The target was a DUF4926 domain-containing protein from Methylobacterium.

Target sequence (residues written without a prefix): MSVVAAFARSSPGSPAEIRELDLVRLAVPVRSDAGQDVPAGAVGTVVGIWAGGSGFEVEFSEPFEALATVRSREISDHQPFHG

Starting antibody Fv (heavy chain H: and light chain L:, each numbered sequentially): VH: QVQLVQSGAEVKKPGASVKVSCKASGYTFEGQIIHWVRQAPGQGLEWMGRIIFDKGITKYAPRLQDRVTMTRDTSTSTVYMELSSLRSEDTAVYYCARLVYDDNRVTYVWGQGTTVTVSS VL: DVVMTQSPLSLPVTLGQPASISCKSSQSLLVFGIEERLNWFQQRPGQSPRRLIYKASNRFSGVPDRFSGSGSGTDFTLKISRVEAEDVGVYYCMQSLQTSRTFGQGTRLEIK

A model of the two together, with the target as the first chain:
Amino acid sequence: MSVVAAFARSSPGSPAEIRELDLVRLAVPVRSDAGQDVPAGAVGTVVGIWAGGSGFEVEFSEPFEALATVRSREISDHQPFHG
Amino acid sequence: QVQLVQSGAEVKKPGASVKVSCKASGYTFEGQIIHWVRQAPGQGLEWMGRIIFDKGITKYAPRLQDRVTMTRDTSTSTVYMELSSLRSEDTAVYYCARLVYDDNRVTYVWGQGTTVTVSS
Amino acid sequence: DVVMTQSPLSLPVTLGQPASISCKSSQSLLVFGIEERLNWFQQRPGQSPRRLIYKASNRFSGVPDRFSGSGSGTDFTLKISRVEAEDVGVYYCMQSLQTSRTFGQGTRLEIK
Repeated sequence: MSVVAAFARSSPGSPAEIRELDLVRLAVPVRSDAGQDVPAGAVGTVVGIWAGGSGFEVEFSEPFEALATVRSREISDHQPFHG
Repeated sequence: QVQLVQSGAEVKKPGASVKVSCKASGYTFEGQIIHWVRQAPGQGLEWMGRIIFDKGITKYAPRLQDRVTMTRDTSTSTVYMELSSLRSEDTAVYYCARLVYDDNRVTYVWGQGTTVTVSS
Repeated sequence: DVVMTQSPLSLPVTLGQPASISCKSSQSLLVFGIEERLNWFQQRPGQSPRRLIYKASNRFSGVPDRFSGSGSGTDFTLKISRVEAEDVGVYYCMQSLQTSRTFGQGTRLEIK
């Protein structure tokens, strides 16, 4: 399921409720598509959803830009997009 | 070392379109995110959008989204920004830019800029 | 869109004196209660912009320690403790809360 539109905040934050453009924070380090280490606690924007809502493409931008595939279990928190 | 080389200056009439290219000369494009920013003469910076190179996924500034299109050619390591229905206020220097993570340093690599002049 | 408003827009400063630039956002830039998505850029005459500060107060590598950022929520400040001739240029704040980045109008710093 893919969601492009901005949404009001739904029920308290299960990773299964994460939608495109939401911010997510990593629970654990992940490796970016370009081979960079993205540390735990890093915040990124969801730019793609796959695996029925349990896998995400995430764009990180601070302090460096990275793109990574992130699983729902690797996410500690999320913040809904407010357009 | 990664360099971003942009296409040359353009002079256009109102109502025309312009397509600016930005070519990376480095060896790795995996995971790259390329931004476009413009600067009108004597004015500030305006973010236009970005493209995720590997996926072709774009996001545009809301003010420009009806007129801007960003594309890429993976075979030539090139991104393009096309702006249609040009007006005189689109006269600006257009920059492509990316963040490079190299040797544990984060740096912005900017193209040299492409001057687009829209005049009747 | 998140609107970024800078003041002053023109800042003449005596060499060796401090400078202070204000940036205000139309909405809070605080993420997860822990970090501010506010950046500062410098553009020297004839050059491409250079990122100075990220997360409101963190200097990029190679940025002199006379540059410091502070602030939270919607109100942010860039300070230069002792202005040098090479600091002439235009300074921009930029929010990175949203993928659709927005810049402030710029503050032109000049030596008087």

All structures and binding effects described here were computed, not measured.

## Candidate 1: H:I33K and L:L97Y

The variant combining H:I33K and L:L97Y was predicted to lower affinity and was dropped. H:I33 had rested against the target's E59 and E65, while L:L97 only grazed L23. The variant could not be placed reliably on the target, so neither change could be singled out as the cause.

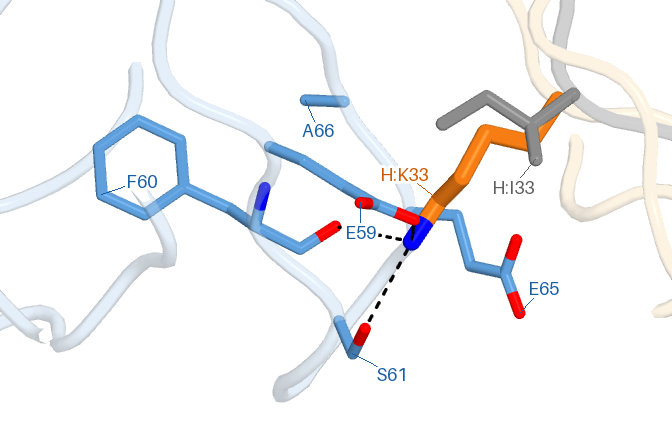
H:I33K, with the old side chain in gray, the new one in orange, and target residues including E59 and E65 in blue. Only one of the repeated predictions is pictured each time, with dashes for its possible hydrogen bonds; the discussion ignores those that don't recur across predictions.

## Candidate 2: L:I34V

The L:I34V form was predicted to grip the target about as tightly as the running best. In CDR-L1, isoleucine had leaned on R25, which the shorter valine hardly reached. That contact apparently mattered little, and the starting design stayed.

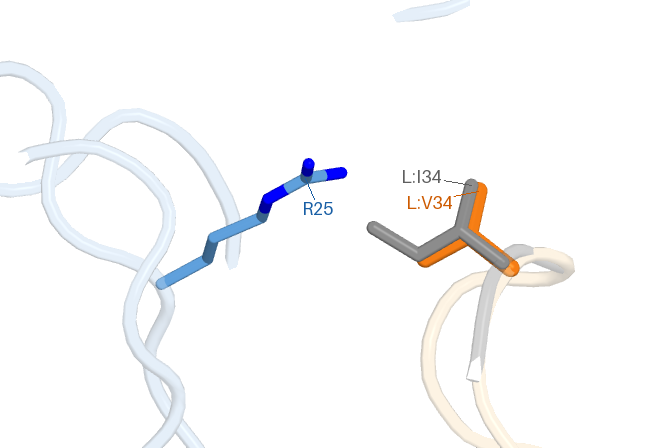
L:I34V beside target residue R25.

## Candidate 3: L:F32R

Placed in the running best, L:F32R seemed strongly unfavorable to modelled binding and was discarded. This CDR-L1 phenylalanine had nestled among L23, V24, R25, V43, D77, H78 and Q79, with a backbone hydrogen bond to Q79. The arginine variant had no dependable pose. A positive charge probably suited this partly nonpolar pocket poorly, especially beside R25.

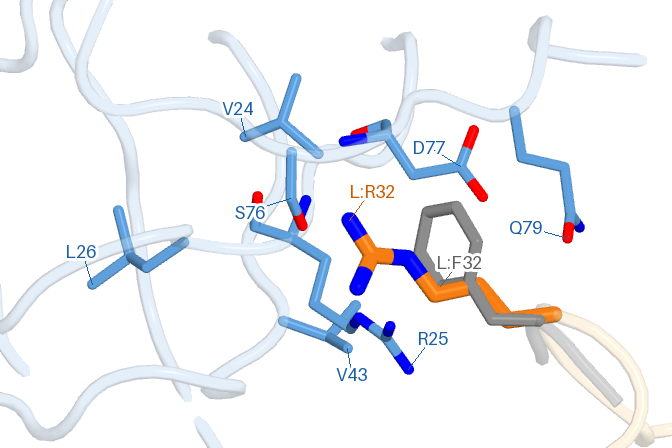
L:F32R overlaid on the earlier design's pose, with target residues including V24, R25, V43 and Q79.

## Candidate 4: L:V31A

Variant L:V31A was computed to roughly preserve affinity and was not adopted. Valine had sat against L23, whereas alanine only brushed L23, V43 and Q79. Elsewhere, H:H35 lost its packing against E65. Neither loss appeared costly.

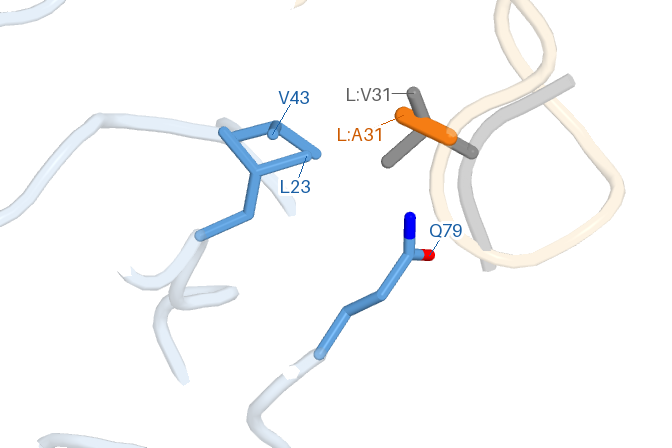
L:V31A near target residues L23, V43 and Q79.

## Candidate 5: H:I33F and H:L99N

With H:I33F and H:L99N, the binder was predicted to hold the target more tightly, and it became the running best. The CDR-H1 phenylalanine kept isoleucine's contacts with E59 and E65 and also reached A66 and L67. In CDR-H3, asparagine only skimmed F64 and E65, where leucine had packed. Salt bridges appeared from H:K55 to D33 and from L:R101 to E65. Because the changes arrived together, neither could claim the gain.

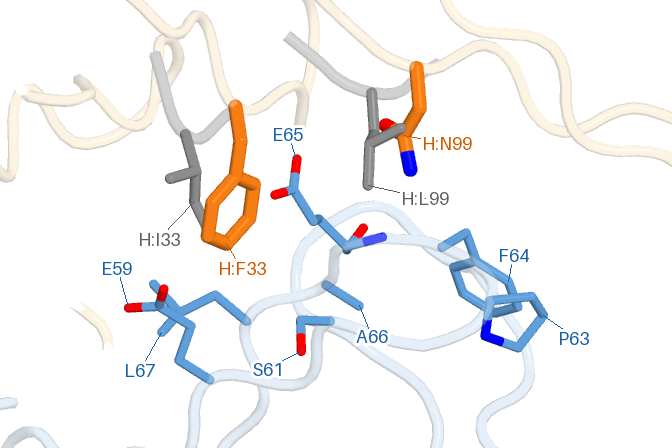
H:I33F and H:L99N with target residues including E59, F64, E65, A66 and L67.

## Candidate 6: L:T99L

Added to the running best, L:T99L looked favorable to predicted binding and was carried forward. The CDR-L3 threonine had scarcely met T45 and E59, but leucine settled against both. Its longer, nonpolar side chain probably filled spare room over these target strands. Meanwhile, H:K55 gained a salt bridge to E57, and L:R101 lost its bridge to E65.

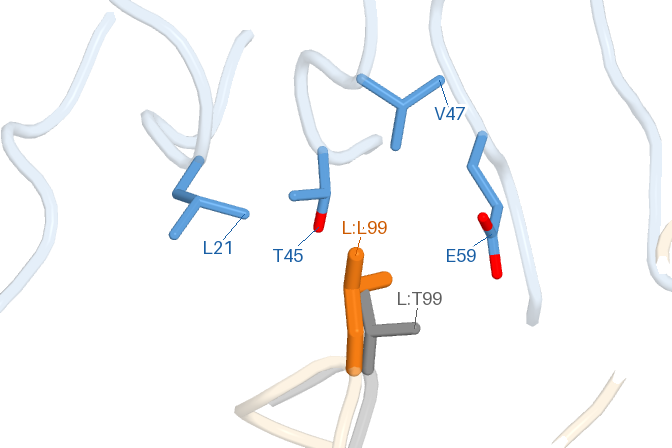
L:T99L among target residues L21, T45, V47 and E59.

## Candidate 7: L:Y54F

Variant L:Y54F was predicted to leave affinity about the same, so tyrosine stayed. This framework residue had lain against P63, while phenylalanine made only glancing contact with E62. L:E35 also slipped off V43. The tyrosine hydroxyl seemed dispensable.

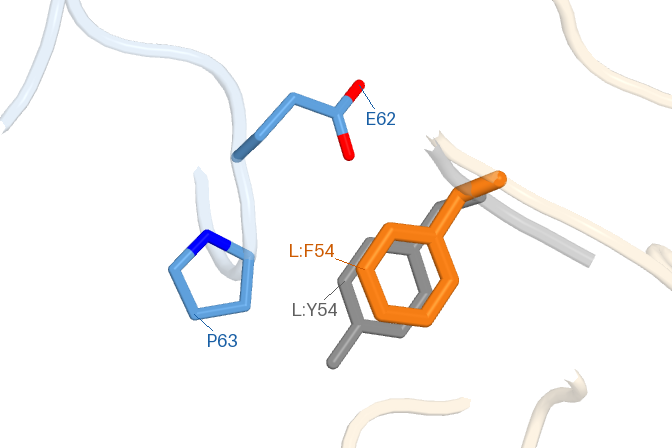
L:Y54F beside target residues E62 and P63.

## Candidate 8: L:V31M

The L:V31M form was modelled as gripping less tightly and was set aside. Methionine contacted L23 and V43, as valine did in the running best. However, L:E35 and L:R37 lost their packing on V43 and H:K55 its bridge to E57, although L:R37 gained a hydrogen bond to S61. Since alanine had been tolerated, the longer side chain may have crowded its neighbors.

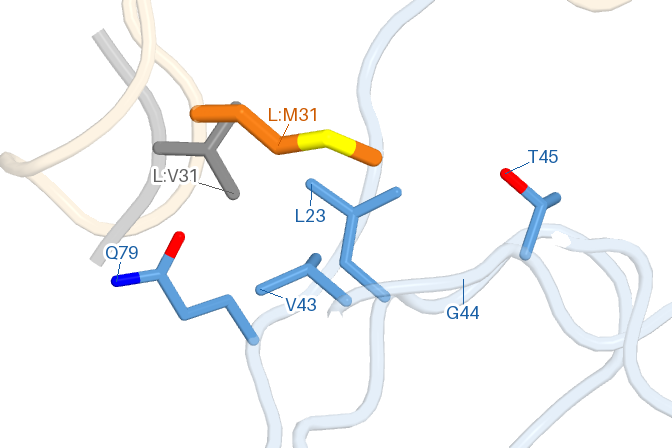
L:V31M with target residues including L23, V43 and T45.

## Candidate 9: H:V106F

In the running best, H:V106F appeared inconsequential for computed binding and was not kept. In CDR-H3, valine had touched P63, and phenylalanine covered F64 as well. But H:Y101 lost F64, H:N99 traded its hydrogen bond to E65 for one to the P63 backbone, and H:K55 lost its bridge to E57. Gains and losses plausibly cancelled.

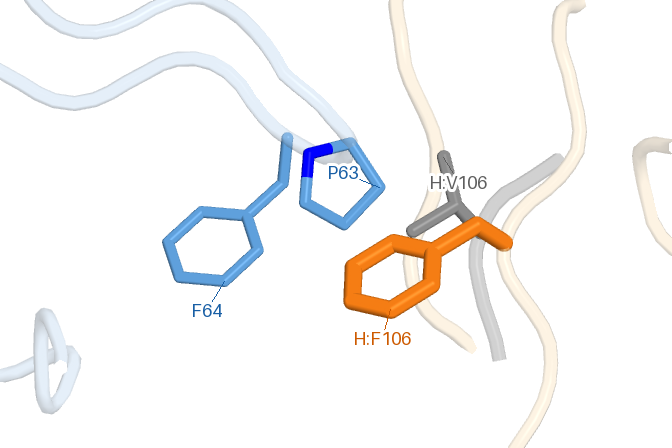
H:V106F beside target residues P63 and F64.

## Candidate 10: L:V31W and L:F32Q

The pairing of L:V31W and L:F32Q was predicted to lower affinity sharply and was rejected. Tryptophan spread beyond valine's L23 and V43 into much of the pocket phenylalanine had occupied. Glutamine was left at the rim without the backbone hydrogen bond to Q79, and L:R37 stopped packing against E62. A neighboring ring apparently could not stand in for L:F32, though the two changes' effects could not be separated.

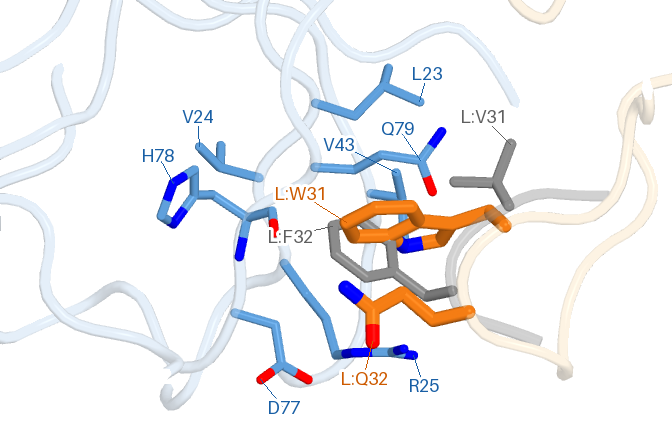
L:V31W and L:F32Q with target residues including L23, R25, V43 and Q79.

## Candidate 11: L:F32M

The L:F32M form was expected to hold on about as tightly as the running best, which stayed in place. Methionine retained the backbone bond to Q79 and all the pocket packing except that with R25. The H:K55 bridge to E57 and L:R37 packing on V43 disappeared. A large nonpolar side chain seemed sufficient here, even without a ring.

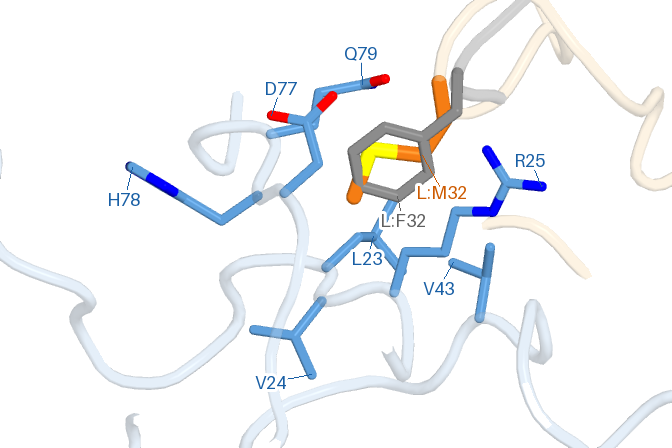
L:F32M with target residues including L23, V24, V43 and Q79.

## Candidate 12: H:V106P

Introducing H:V106P seemed to make little difference to predicted binding, and valine was retained. Proline rested on P63 just as valine had, suggesting an undemanding position. Elsewhere, H:F33 lost L67, and H:K55 exchanged its bridge to E57 for contact with D33.

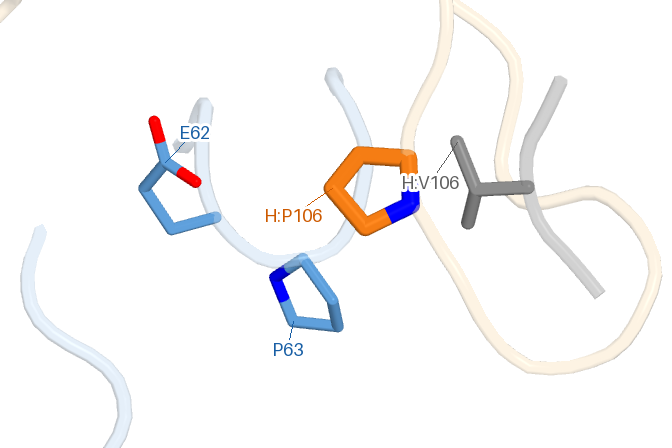
H:V106P near target residues E62 and P63, with the old binder overlaid on the new pose.

## Candidate 13: L:F32Y

Variant L:F32Y was computed to reduce affinity and was dropped. Tyrosine added hydrogen bonds to the backbone of L23, D77, H78 and Q79, but gave up phenylalanine's packing against L23 and V24. Nearby, L:I34 no longer packed against R25, nor L:R37 against V43. The L:R101 bridge to E65 returned as the H:K55 bridge to E57 vanished. The new bonds probably failed to repay the cost of burying a hydroxyl and loosening the fit.

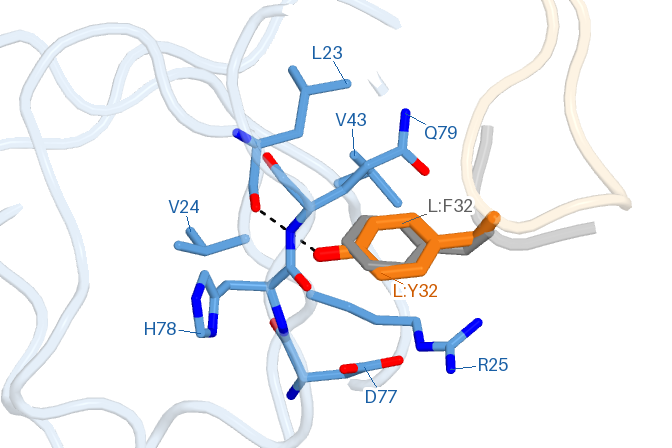
L:F32Y with target residues including L23, D77, H78 and Q79.

## Candidate 14: L:E35R

The L:E35R form had a weaker predicted grip, so glutamate stayed in CDR-L1. Arginine kept the V43 contact and added a hydrogen bond to the G41 backbone. L:R37 also bonded to S61 and L:Y54 reached E62, while L:I34 lost R25 and H:F33 lost L67. These mixed contacts did not explain the decline.

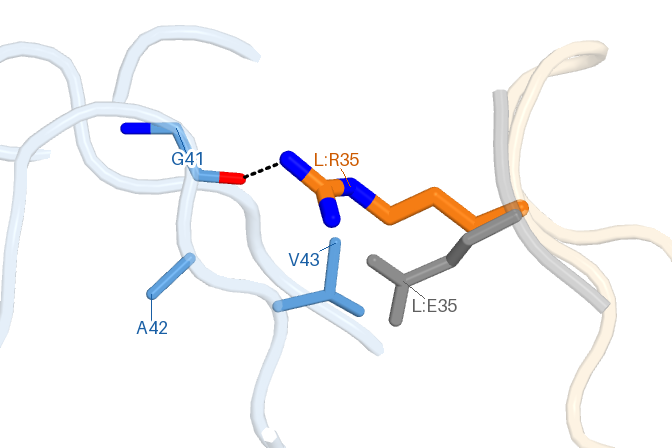
L:E35R near target residues G41, A42 and V43.

## Candidate 15: H:F33I

The reversion H:F33I appeared favorable to modelled binding and gave a new running best. Isoleucine kept E59 and E65 but released A66 and L67. H:N99 now packed against E65 instead of hydrogen bonding to it, and L:Y54 replaced L:R37 against E62. The smaller residue may have let its neighbors settle better. This hinted that H:L99N had driven the gain in candidate 5, although it was never tested alone.

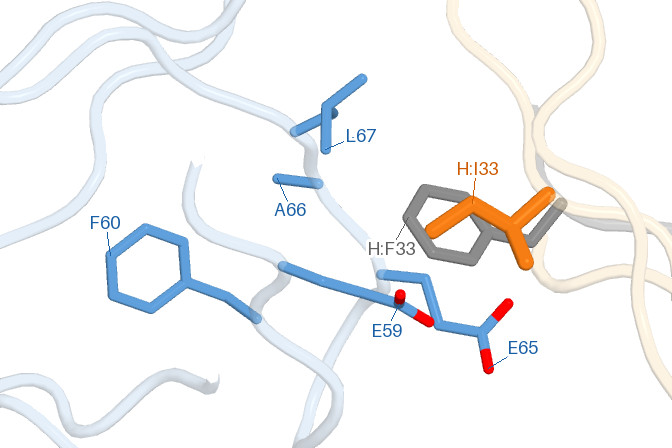
H:F33I with target residues including E59, E65, A66 and L67.

## Candidate 16: H:E30I

Variant H:E30I was predicted to keep affinity roughly level and was not adopted. The CDR-H1 glutamate had made no lasting target contact, and isoleucine merely grazed A34, consistent with a peripheral position. H:I52 gained contact with V47, while H:D54 came close to the similarly charged D33.

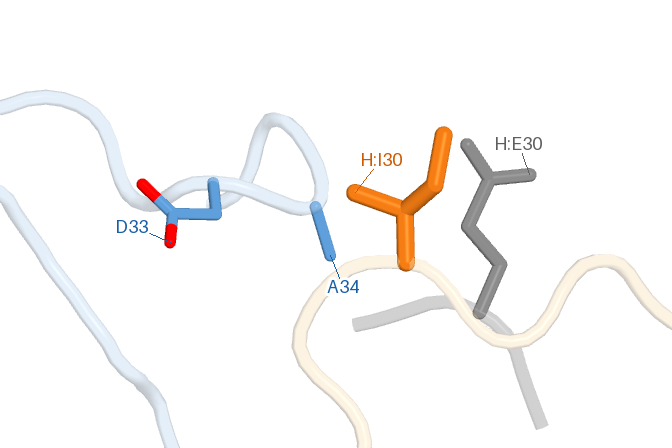
H:E30I near target residues D33 and A34.

## What this target wants

The best design overall was candidate 15, which differed from the start only by H:L99N and L:T99L. Its predicted binding was far better than the starting design's, and its interface was modelled with confidence.

Final sequence: VH: QVQLVQSGAEVKKPGASVKVSCKASGYTFEGQIIHWVRQAPGQGLEWMGRIIFDKGITKYAPRLQDRVTMTRDTSTSTVYMELSSLRSEDTAVYYCARNVYDDNRVTYVWGQGTTVTVSS VL: DVVMTQSPLSLPVTLGQPASISCKSSQSLLVFGIEERLNWFQQRPGQSPRRLIYKASNRFSGVPDRFSGSGSGTDFTLKISRVEAEDVGVYYCMQSLQLSRTFGQGTRLEIK

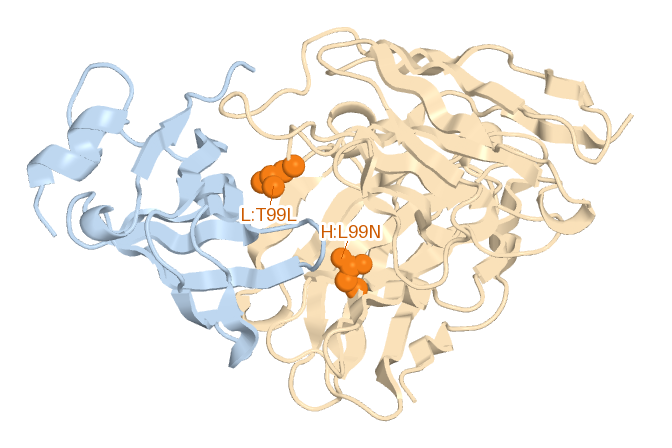
The final complex, with the target in pale blue, the binder in pale orange, and the H:L99N and L:T99L side chains as orange spheres.

The predictions favored a large nonpolar anchor, phenylalanine or methionine, at L:32 in the pocket formed by L23, V24, V43 and D77 through Q79. Beside it, they preferred a small residue, valine or alanine, at L:31. They also favored leucine at L:99 against T45, and isoleucine at H:33 together with asparagine at H:99 around E65.

The target's acidic residues met polar partners in the final model: H:R50 paired with E59, L:R51 and L:S96 with E62, and H:H35 with E65. None of these was varied, nor was H:Y101 against F64, so their importance rested on contacts alone. H:30, H:106, L:34 and L:54 tolerated the changes tried.

The predictions argued against arginine or tyrosine at L:32, methionine at L:31 and arginine at L:35, as well as L:V31W with L:F32Q and H:I33K with L:L97Y. Overall, they favored side chains that fitted the available space, while extra bulk or extra hydrogen bonds brought no reliable reward.